# Substitutions in a minibinder against a DinB superfamily protein

The target is a DinB superfamily protein from Pedobacter africanus, or possibly one domain of it.

Target sequence: MKAENQALITTLLSITEKSISEAVYLKTLSSEQLNFKNHHHQWNALQCLEHLNLYGDFYLPKIEAQILTQKPVSGKLSFKAGMLGNYFANMIQVKGNKVKKYKAMKHMTAQGGLLDTLTIERFLKQQELLKALLKQCLYIDLNKSKVETALSRFIKLNMGDTLRFMVYHTERHMLQALNMVN

Starting minibinder sequence: SEEIEEGVEEAEDSLKELAEKREEYVENAKDEFGEEAGEKMRKYLKLIPFILQLILKILKLKQNQ

Backbone model:
Amino acid sequence: MKAENQALITTLLSITEKSISEAVYLKTLSSEQLNFKNHHHQWNALQCLEHLNLYGDFYLPKIEAQILTQKPVSGKLSFKAGMLGNYFANMIQVKGNKVKKYKAMKHMTAQGGLLDTLTIERFLKQQELLKALLKQCLYIDLNKSKVETALSRFIKLNMGDTLRFMVYHTERHMLQALNMVN
Amino acid sequence: SEEIEEGVEEAEDSLKELAEKREEYVENAKDEFGEEAGEKMRKYLKLIPFILQLILKILKLKQNQ
């Protein structure tokens, strides 16, 4: 996969803005709706968002740090997906309404007690930060910077693939959350 | 030199961590992306020790010069 930075970032911003609108909608729902699940093995909507919050806690500081290591570049920049990064992006990107999830990593799973709308507010805060970081990414080389993944410190992706993963992963779990409340 | 000694220690620490956490990393990929991704992670993690052992061999040869 190859793209101009502007085309890639515009697409990722559009998806992020949709995720923000969906989370704003979730904030209007009752605690009962947000905590509903069909089976005890499933995540309710708040658990989906808390899972996303834990990913944001991991990735957002790393993304910000990598942006700070580069000087902004004027002119036309292009991105080429890495082989592994493109594999992960294709695996997590939503196709239709089908979302299958067995189990998240333990430290990326919501722990303990009841969640409330503060979970949604924290998600929205993270998404606003992500929007700001995406806009800065128009001016950096997305083929550089190896960002550690939450899977393993031995698995690193370039900046562009990291951003694709973050946005597509968020889109996937937002669909999961919306499906649980509808 | 000090740089070579640091490189040797870092490679040895990475081999120890990988041996201790290999199944955790495979399970992370399986949990997040399914069985196919878990198997791909397993194959990738089998290659890392060979690369690190090669790096260690090279660093130790430089240390003896």

The site includes a target loop bearing Leu151, Ser152, Arg153 and Phe154, the adjoining strand residue Ile155, and a largely hydrophobic helical surface with Leu84, Tyr87, Phe88, Met91, Ile92 and Phe165. The 65-residue binder meets it with two helices. All structures and outcomes here are computed, with no measurements behind them.

Every substitution is in the binder. Each variant is built on and compared with the baseline, the best design so far.

## Ser14Asn/Glu32Arg/Tyr44Phe

Problem: Ser14 hydrogen-bonds to target Arg153 and touches Phe154. Glu32 hydrogen-bonds to target Tyr55 and contacts Met105 and Leu151, while Tyr44 rests on target Ile155. Does Ser14Asn/Glu32Arg/Tyr44Phe compromise binding?

Solution: Yes, predicted binding is compromised, and the baseline stays. The variant has no reliable pose. Reversing the charge at 32 may disrupt its polar contact, but any of the three substitutions could be responsible.

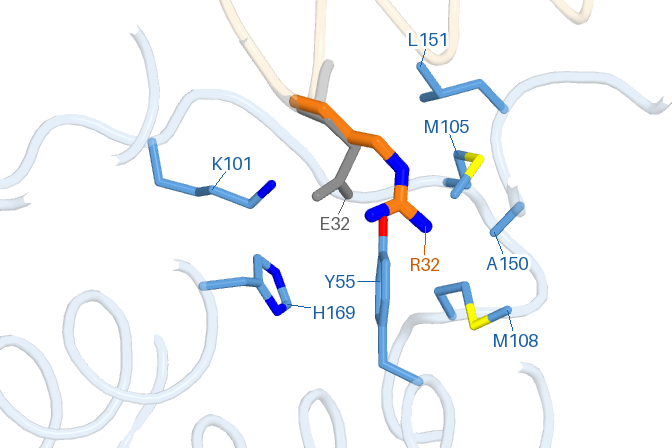
Glu32Arg overlaid on the baseline pose near target Tyr55, Met105 and Leu151, with the old side chain gray, the new one orange and target residues blue. The close-ups each come from a single predicted structure, whose polar contacts are dashed; the discussion ignores those that don't recur across predictions.

## Tyr25Leu

Problem: Tyr25, in the first helix, lies against target Ser152 and Phe154. Is Tyr25Leu worth making?

Solution: Probably not; binding is predicted to fall, so tyrosine stays. The model cannot place this variant with confidence. Leucine is hydrophobic but probably lacks the reach and flat face to cover this loop.

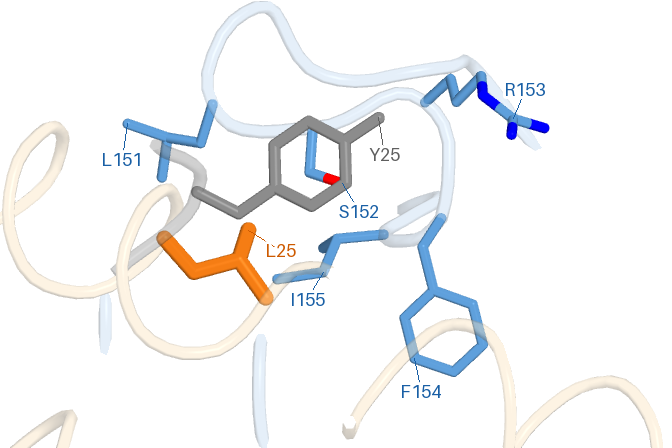
Tyr25Leu beside target Ser152 and Phe154.

## Phe33Trp/Lys40Ala

Problem: Phe33 nestles among target Phe88, Ile92, Leu151 and Phe165. Lys40, in the second helix, leans on target Tyr87. Is Phe33Trp/Lys40Ala an improvement over the baseline?

Solution: No, it is a predicted step backward and is dropped. No dependable pose emerges. Tryptophan may crowd the hydrophobic patch, or alanine may be too short to cover Tyr87.

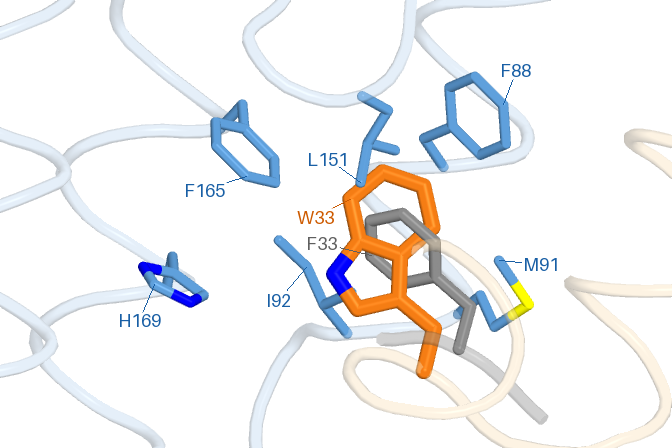
Phe33Trp among target Phe88, Ile92, Leu151 and Phe165.

## Glu17Asp/Ala29Glu

Problem: Glu17 forms a salt bridge with target Arg153, and Ala29 grazes target Leu151. Where does Glu17Asp/Ala29Glu belong: stronger binder, weaker binder, or no change?

Solution: Weaker binder, by prediction, so neither substitution is kept. The docking is uncertain. Aspartate retains the charge but may fall short of Arg153, while glutamate at 29 would put a charge beside a nonpolar side chain.

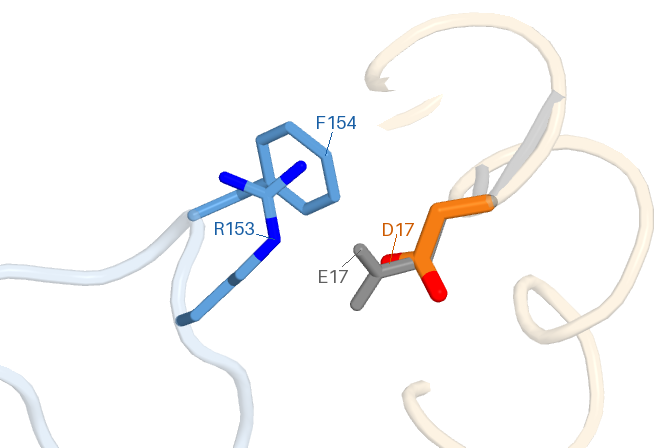
Glu17Asp overlaid on the baseline pose near target Arg153 and Phe154.

## Tyr25Val/Lys40Arg

Problem: Tyr25 covers target Ser152 and Phe154, and Lys40 contacts target Tyr87. In the model, does Tyr25Val/Lys40Arg tighten or loosen the complex?

Solution: It loosens the modelled complex, leaving no trustworthy pose, and the baseline stands. Like leucine, valine removes the ring at 25, which suggests that the ring matters, although arginine at 40 may contribute too.

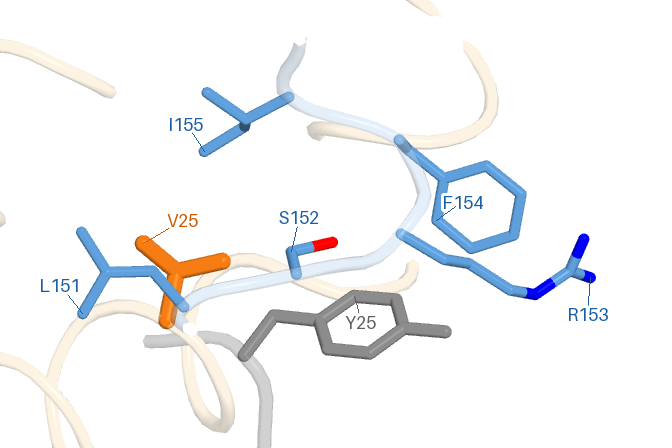
Tyr25Val beside target Ser152 and Phe154.

## Glu27Gln

Problem: Glu27 sits in the first helix and has no lasting contact with the target. Does Glu27Gln compromise binding?

Solution: It doesn't; it strengthens predicted binding, and the variant becomes the baseline. Gln27 makes no steady contact either, so contacts do not explain the gain. Removing a charge from this glutamate-rich helix might help indirectly.

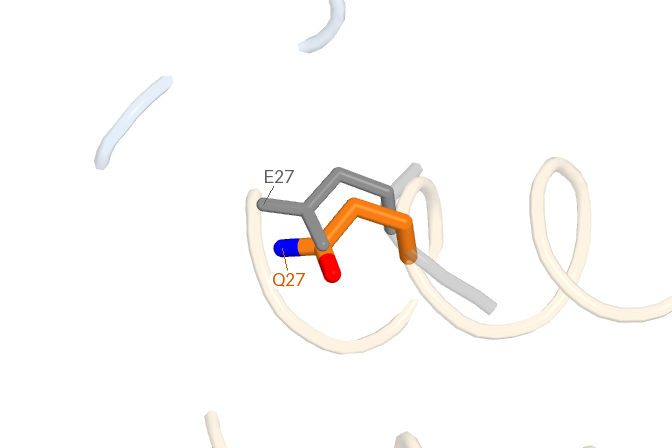
Glu27Gln, with no target residue close enough to be drawn.

## Phe33Tyr/Glu36Asp

Problem: In this baseline, Phe33 touches target Phe88, Met91, Ile92, Leu151 and Phe165, while Glu36 brushes target Tyr87. Is Phe33Tyr/Glu36Asp worth trying?

Solution: Probably not; a large fall in binding is predicted, and the pair is discarded. The variant finds no convincing placement. Tyrosine may push a hydroxyl into nonpolar surroundings, though the shorter acid at 36 cannot be ruled out.

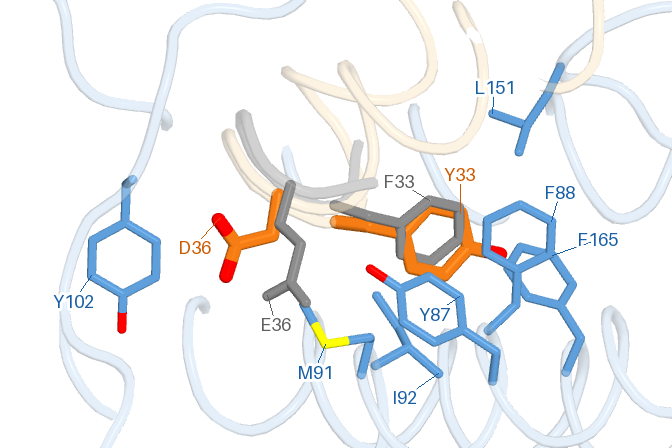
Phe33Tyr/Glu36Asp near target Tyr87, Phe88, Met91, Ile92 and Phe165.

## Glu17Lys

Problem: Glu17 pairs with target Arg153 and also rests against Phe154. Does Glu17Lys improve on the baseline?

Solution: No, it is predicted to be a large step backward, so glutamate remains. The binding pose is unresolved. Lysine probably turns the attraction to Arg153 into repulsion, and here no other substitution clouds the result.

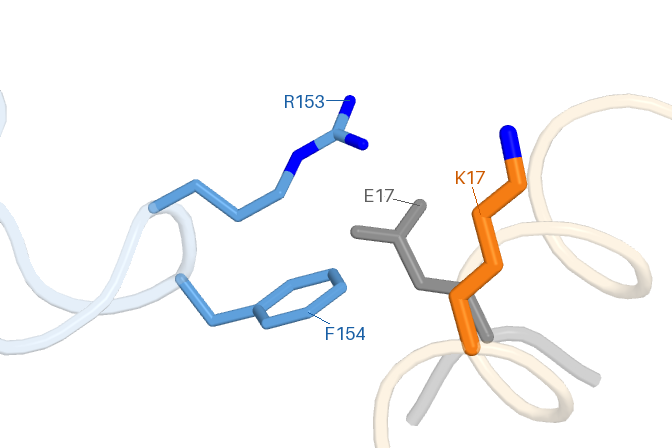
Glu17Lys next to target Arg153 and Phe154.

## Glu17Asp/Leu18Ala/Leu45Lys

Problem: Glu17 bridges to target Arg153, Leu18 presses on target Phe154, and Leu45 lightly touches target Phe154 and Ile155. Is Glu17Asp/Leu18Ala/Leu45Lys a stronger binder, a weaker binder, or no change?

Solution: A much weaker binder in the prediction, and it is set aside. No firm pose is found. Shortening the acid and removing two leucines could undermine both the salt bridge and the hydrophobic cover around Phe154; their shares are unknown.

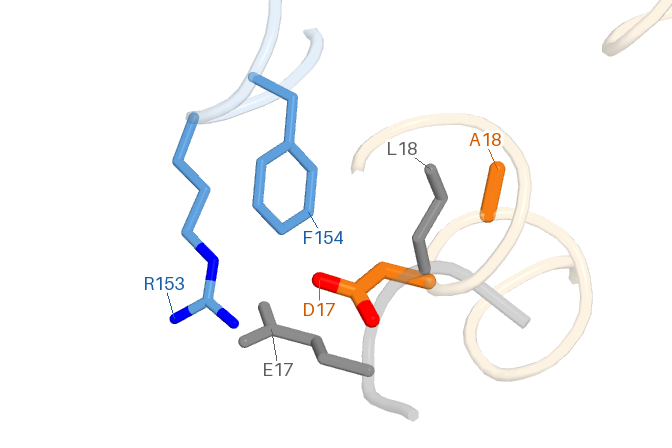
Glu17Asp/Leu18Ala by target Arg153 and Phe154.

## Ser14Asp/Lys40Val

Problem: Ser14 hydrogen-bonds to target Arg153 and touches Phe154, while Lys40 lies on target Tyr87. Does Ser14Asp/Lys40Val tighten or loosen the modelled complex?

Solution: It tightens the modelled complex, and both substitutions carry forward. Asp14 forms a salt bridge with Arg153 and still touches Phe154, while Val40 keeps the Tyr87 contact. A second acid plausibly suits the arginine, and valine offers the tyrosine ring a compact nonpolar partner. Either could supply the gain.

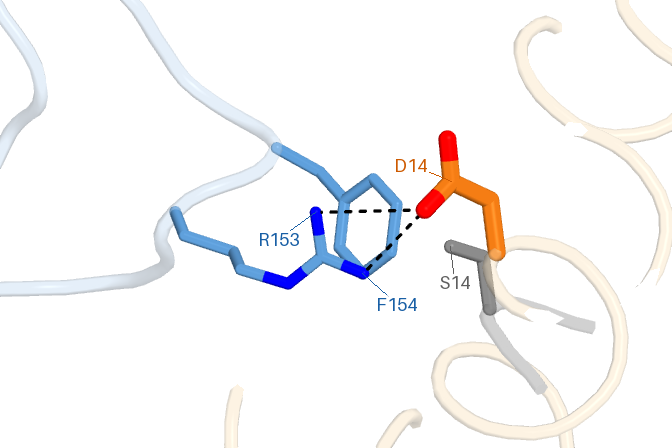
Ser14Asp beside target Arg153 and Phe154.

## Tyr44Gln/Ile55Gln/Gln63Lys

Problem: Tyr44 contacts target Leu84 and Ile155. Further along the second helix, Ile55 and Gln63 have no consistent target partners. Does Tyr44Gln/Ile55Gln/Gln63Lys compromise binding?

Solution: No, predicted binding strengthens, making this the baseline. Gln44 keeps Leu84 but loses Ile155, Gln55 and Lys63 make no steady contact, and binder Asp31 gains contact with target Ala104. A ring at 44 appears dispensable, but these contacts offer no clear cause for the improvement.

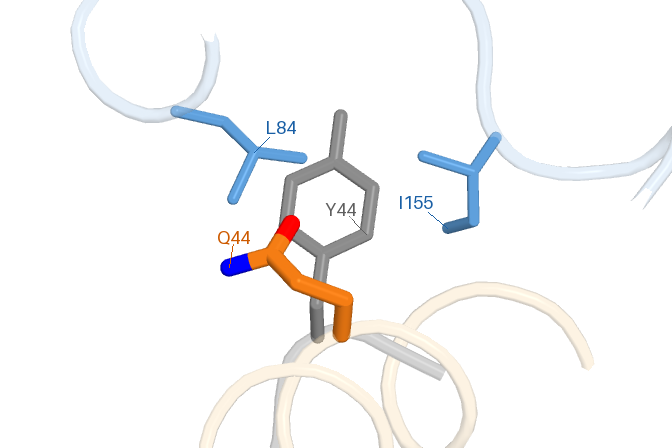
Tyr44Gln near target Leu84 and Ile155.

## Asp14Ala/Asp31Glu

Problem: Asp14 forms a salt bridge with target Arg153 and touches Phe154. Asp31 lies against target Lys103 and Ala104, with backbone-to-backbone hydrogen bonds to both. Is Asp14Ala/Asp31Glu worthwhile?

Solution: Probably not; binding is expected to fall, so both aspartates stay. Ala14 retains Phe154 but loses the salt bridge. Glu31 gives up the earlier contacts and touches target Met105 instead. Either loss of polar interactions could explain the decline.

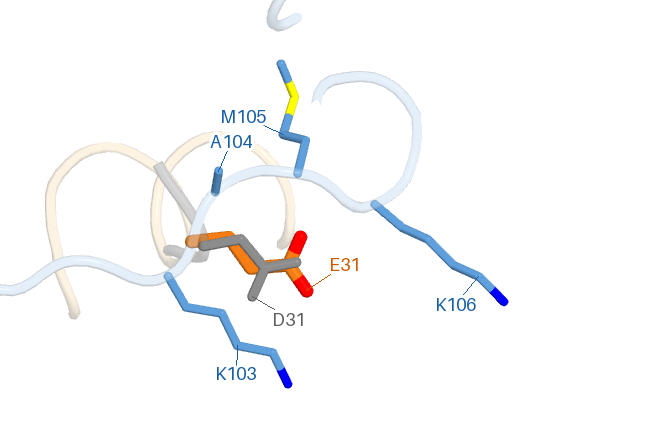
Asp31Glu near target Lys103, Ala104 and Met105.

## Ile48Val/Pro49Asn

Problem: Ile48 rests on target Phe154, while its neighbour Pro49 makes no regular target contact. Is Ile48Val/Pro49Asn an improvement over the baseline?

Solution: Yes, a predicted improvement, and the pair is adopted. Val48 still meets Phe154, Asn49 has no steady partner, and binder Asp31 loses its backbone hydrogen bond to target Ala104. The contacts do not account for the gain. Replacing proline may regularize the second helix, though that substitution is never tested alone.

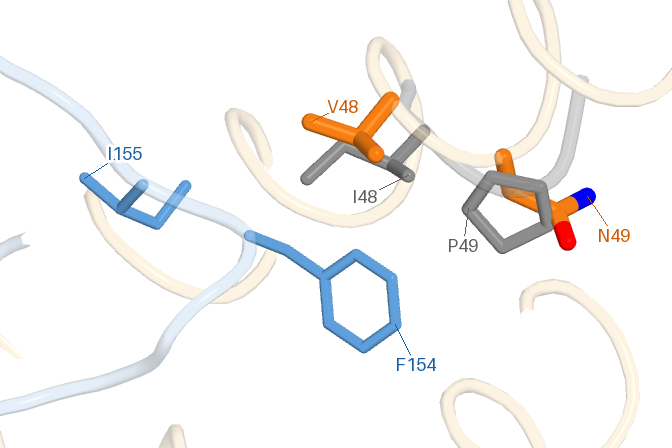
Ile48Val/Pro49Asn near target Phe154 and Ile155.

## Asp14Leu/Ala29Tyr/Glu36Arg

Problem: Asp14 pairs with target Arg153 and touches Phe154. Ala29 skims target Leu151, and Glu36 just reaches target Tyr87. How does Asp14Leu/Ala29Tyr/Glu36Arg sort: stronger, weaker, or unchanged?

Solution: Far weaker in predicted binding, so the baseline holds. The model settles on no credible pose. Leucine cannot form the salt bridge, tyrosine may crowd Leu151, and arginine reverses the charge at 36; any of these could matter.

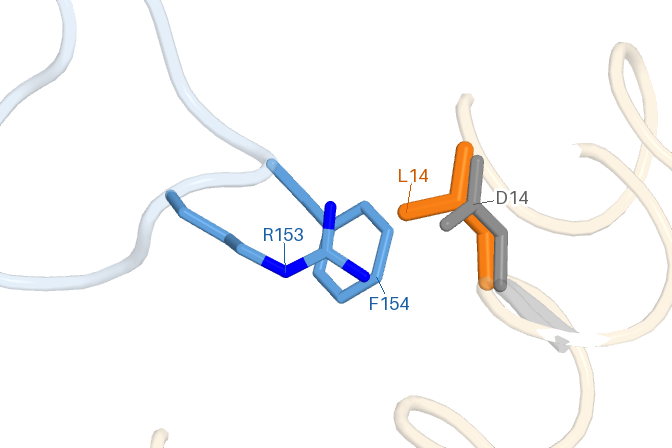
Asp14Leu overlaid on the baseline pose near target Arg153 and Phe154.

## Ala11Thr/Phe33Leu

Problem: Ala11 has no stable target contact, while Phe33 sits against target Phe88, Met91, Ile92, Leu151 and Phe165. In the model, does Ala11Thr/Phe33Leu tighten or loosen the complex?

Solution: It tightens the computed complex, and both substitutions are kept. Leu33 retains all those partners except Leu151, Thr11 has none, and binder Glu36 gains a hydrogen bond to target Tyr87. Given the tryptophan and tyrosine variants, this patch may prefer a smaller, wholly nonpolar side chain, although every variant at 33 includes a second substitution.

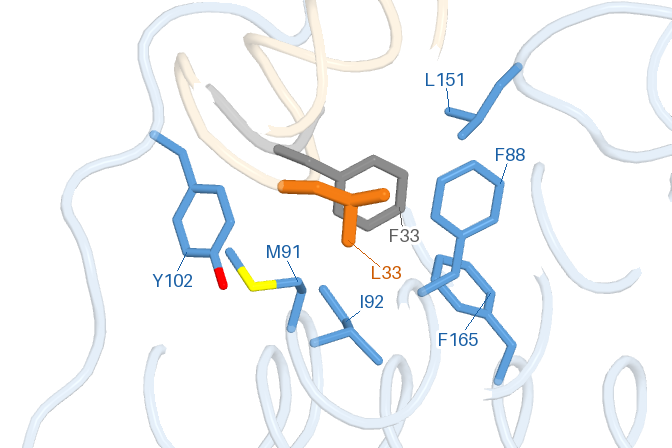
Phe33Leu among target Phe88, Met91, Ile92 and Phe165.

## The resulting design

The best design overall carries Ala11Thr/Ser14Asp/Glu27Gln/Phe33Leu/Lys40Val/Tyr44Gln/Ile48Val/Pro49Asn/Ile55Gln/Gln63Lys. It is predicted to bind far better than the start, with a confidently modelled interface.

Final sequence: SEEIEEGVEETEDDLKELAEKREEYVQNAKDELGEEAGEVMRKQLKLVNFILQLQLKILKLKKNQ

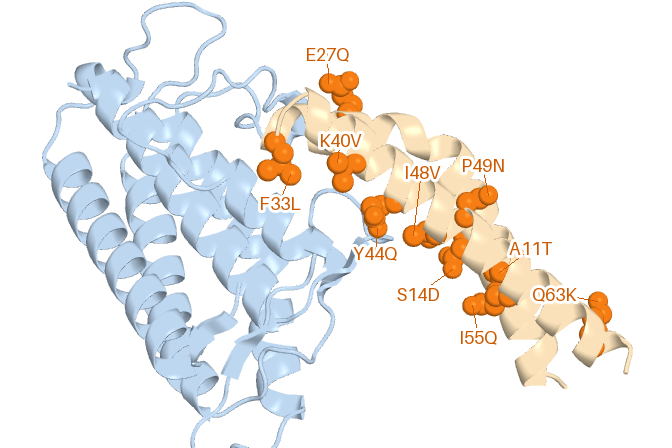
The whole final complex, with the target pale blue, the binder pale orange and side chains that differ from the start as orange spheres.

## What this target wants from a binder

The predictions favor two acids facing target Arg153: aspartate at binder position 14 and glutamate at 17. They also favor hydrophobic cover for target Phe154, supplied by binder Leu18, Val48, Leu52 and the ring of Tyr25. Along the same stretch, binder Asn28 hydrogen-bonds to the backbone of target Leu151, and binder Met41 and Leu45 contact target Ile155.

On the helical surface, the favored design sets Leu33 against target Phe88, Met91, Ile92 and Phe165, Val40 against target Tyr87, and Gln44 against target Leu84. Binder Glu32 and Glu36 hydrogen-bond to target His169 and Tyr87, respectively, and Asp31 touches target Ala104.

The clearest things to avoid, each predicted to weaken binding on its own, are lysine at 17 and leucine at 25. Evidence from combined substitutions also argues, less firmly, against a shorter acid at 17, losing the acid at 14, larger residues at 29 or 33, and arginine at 32 or 36.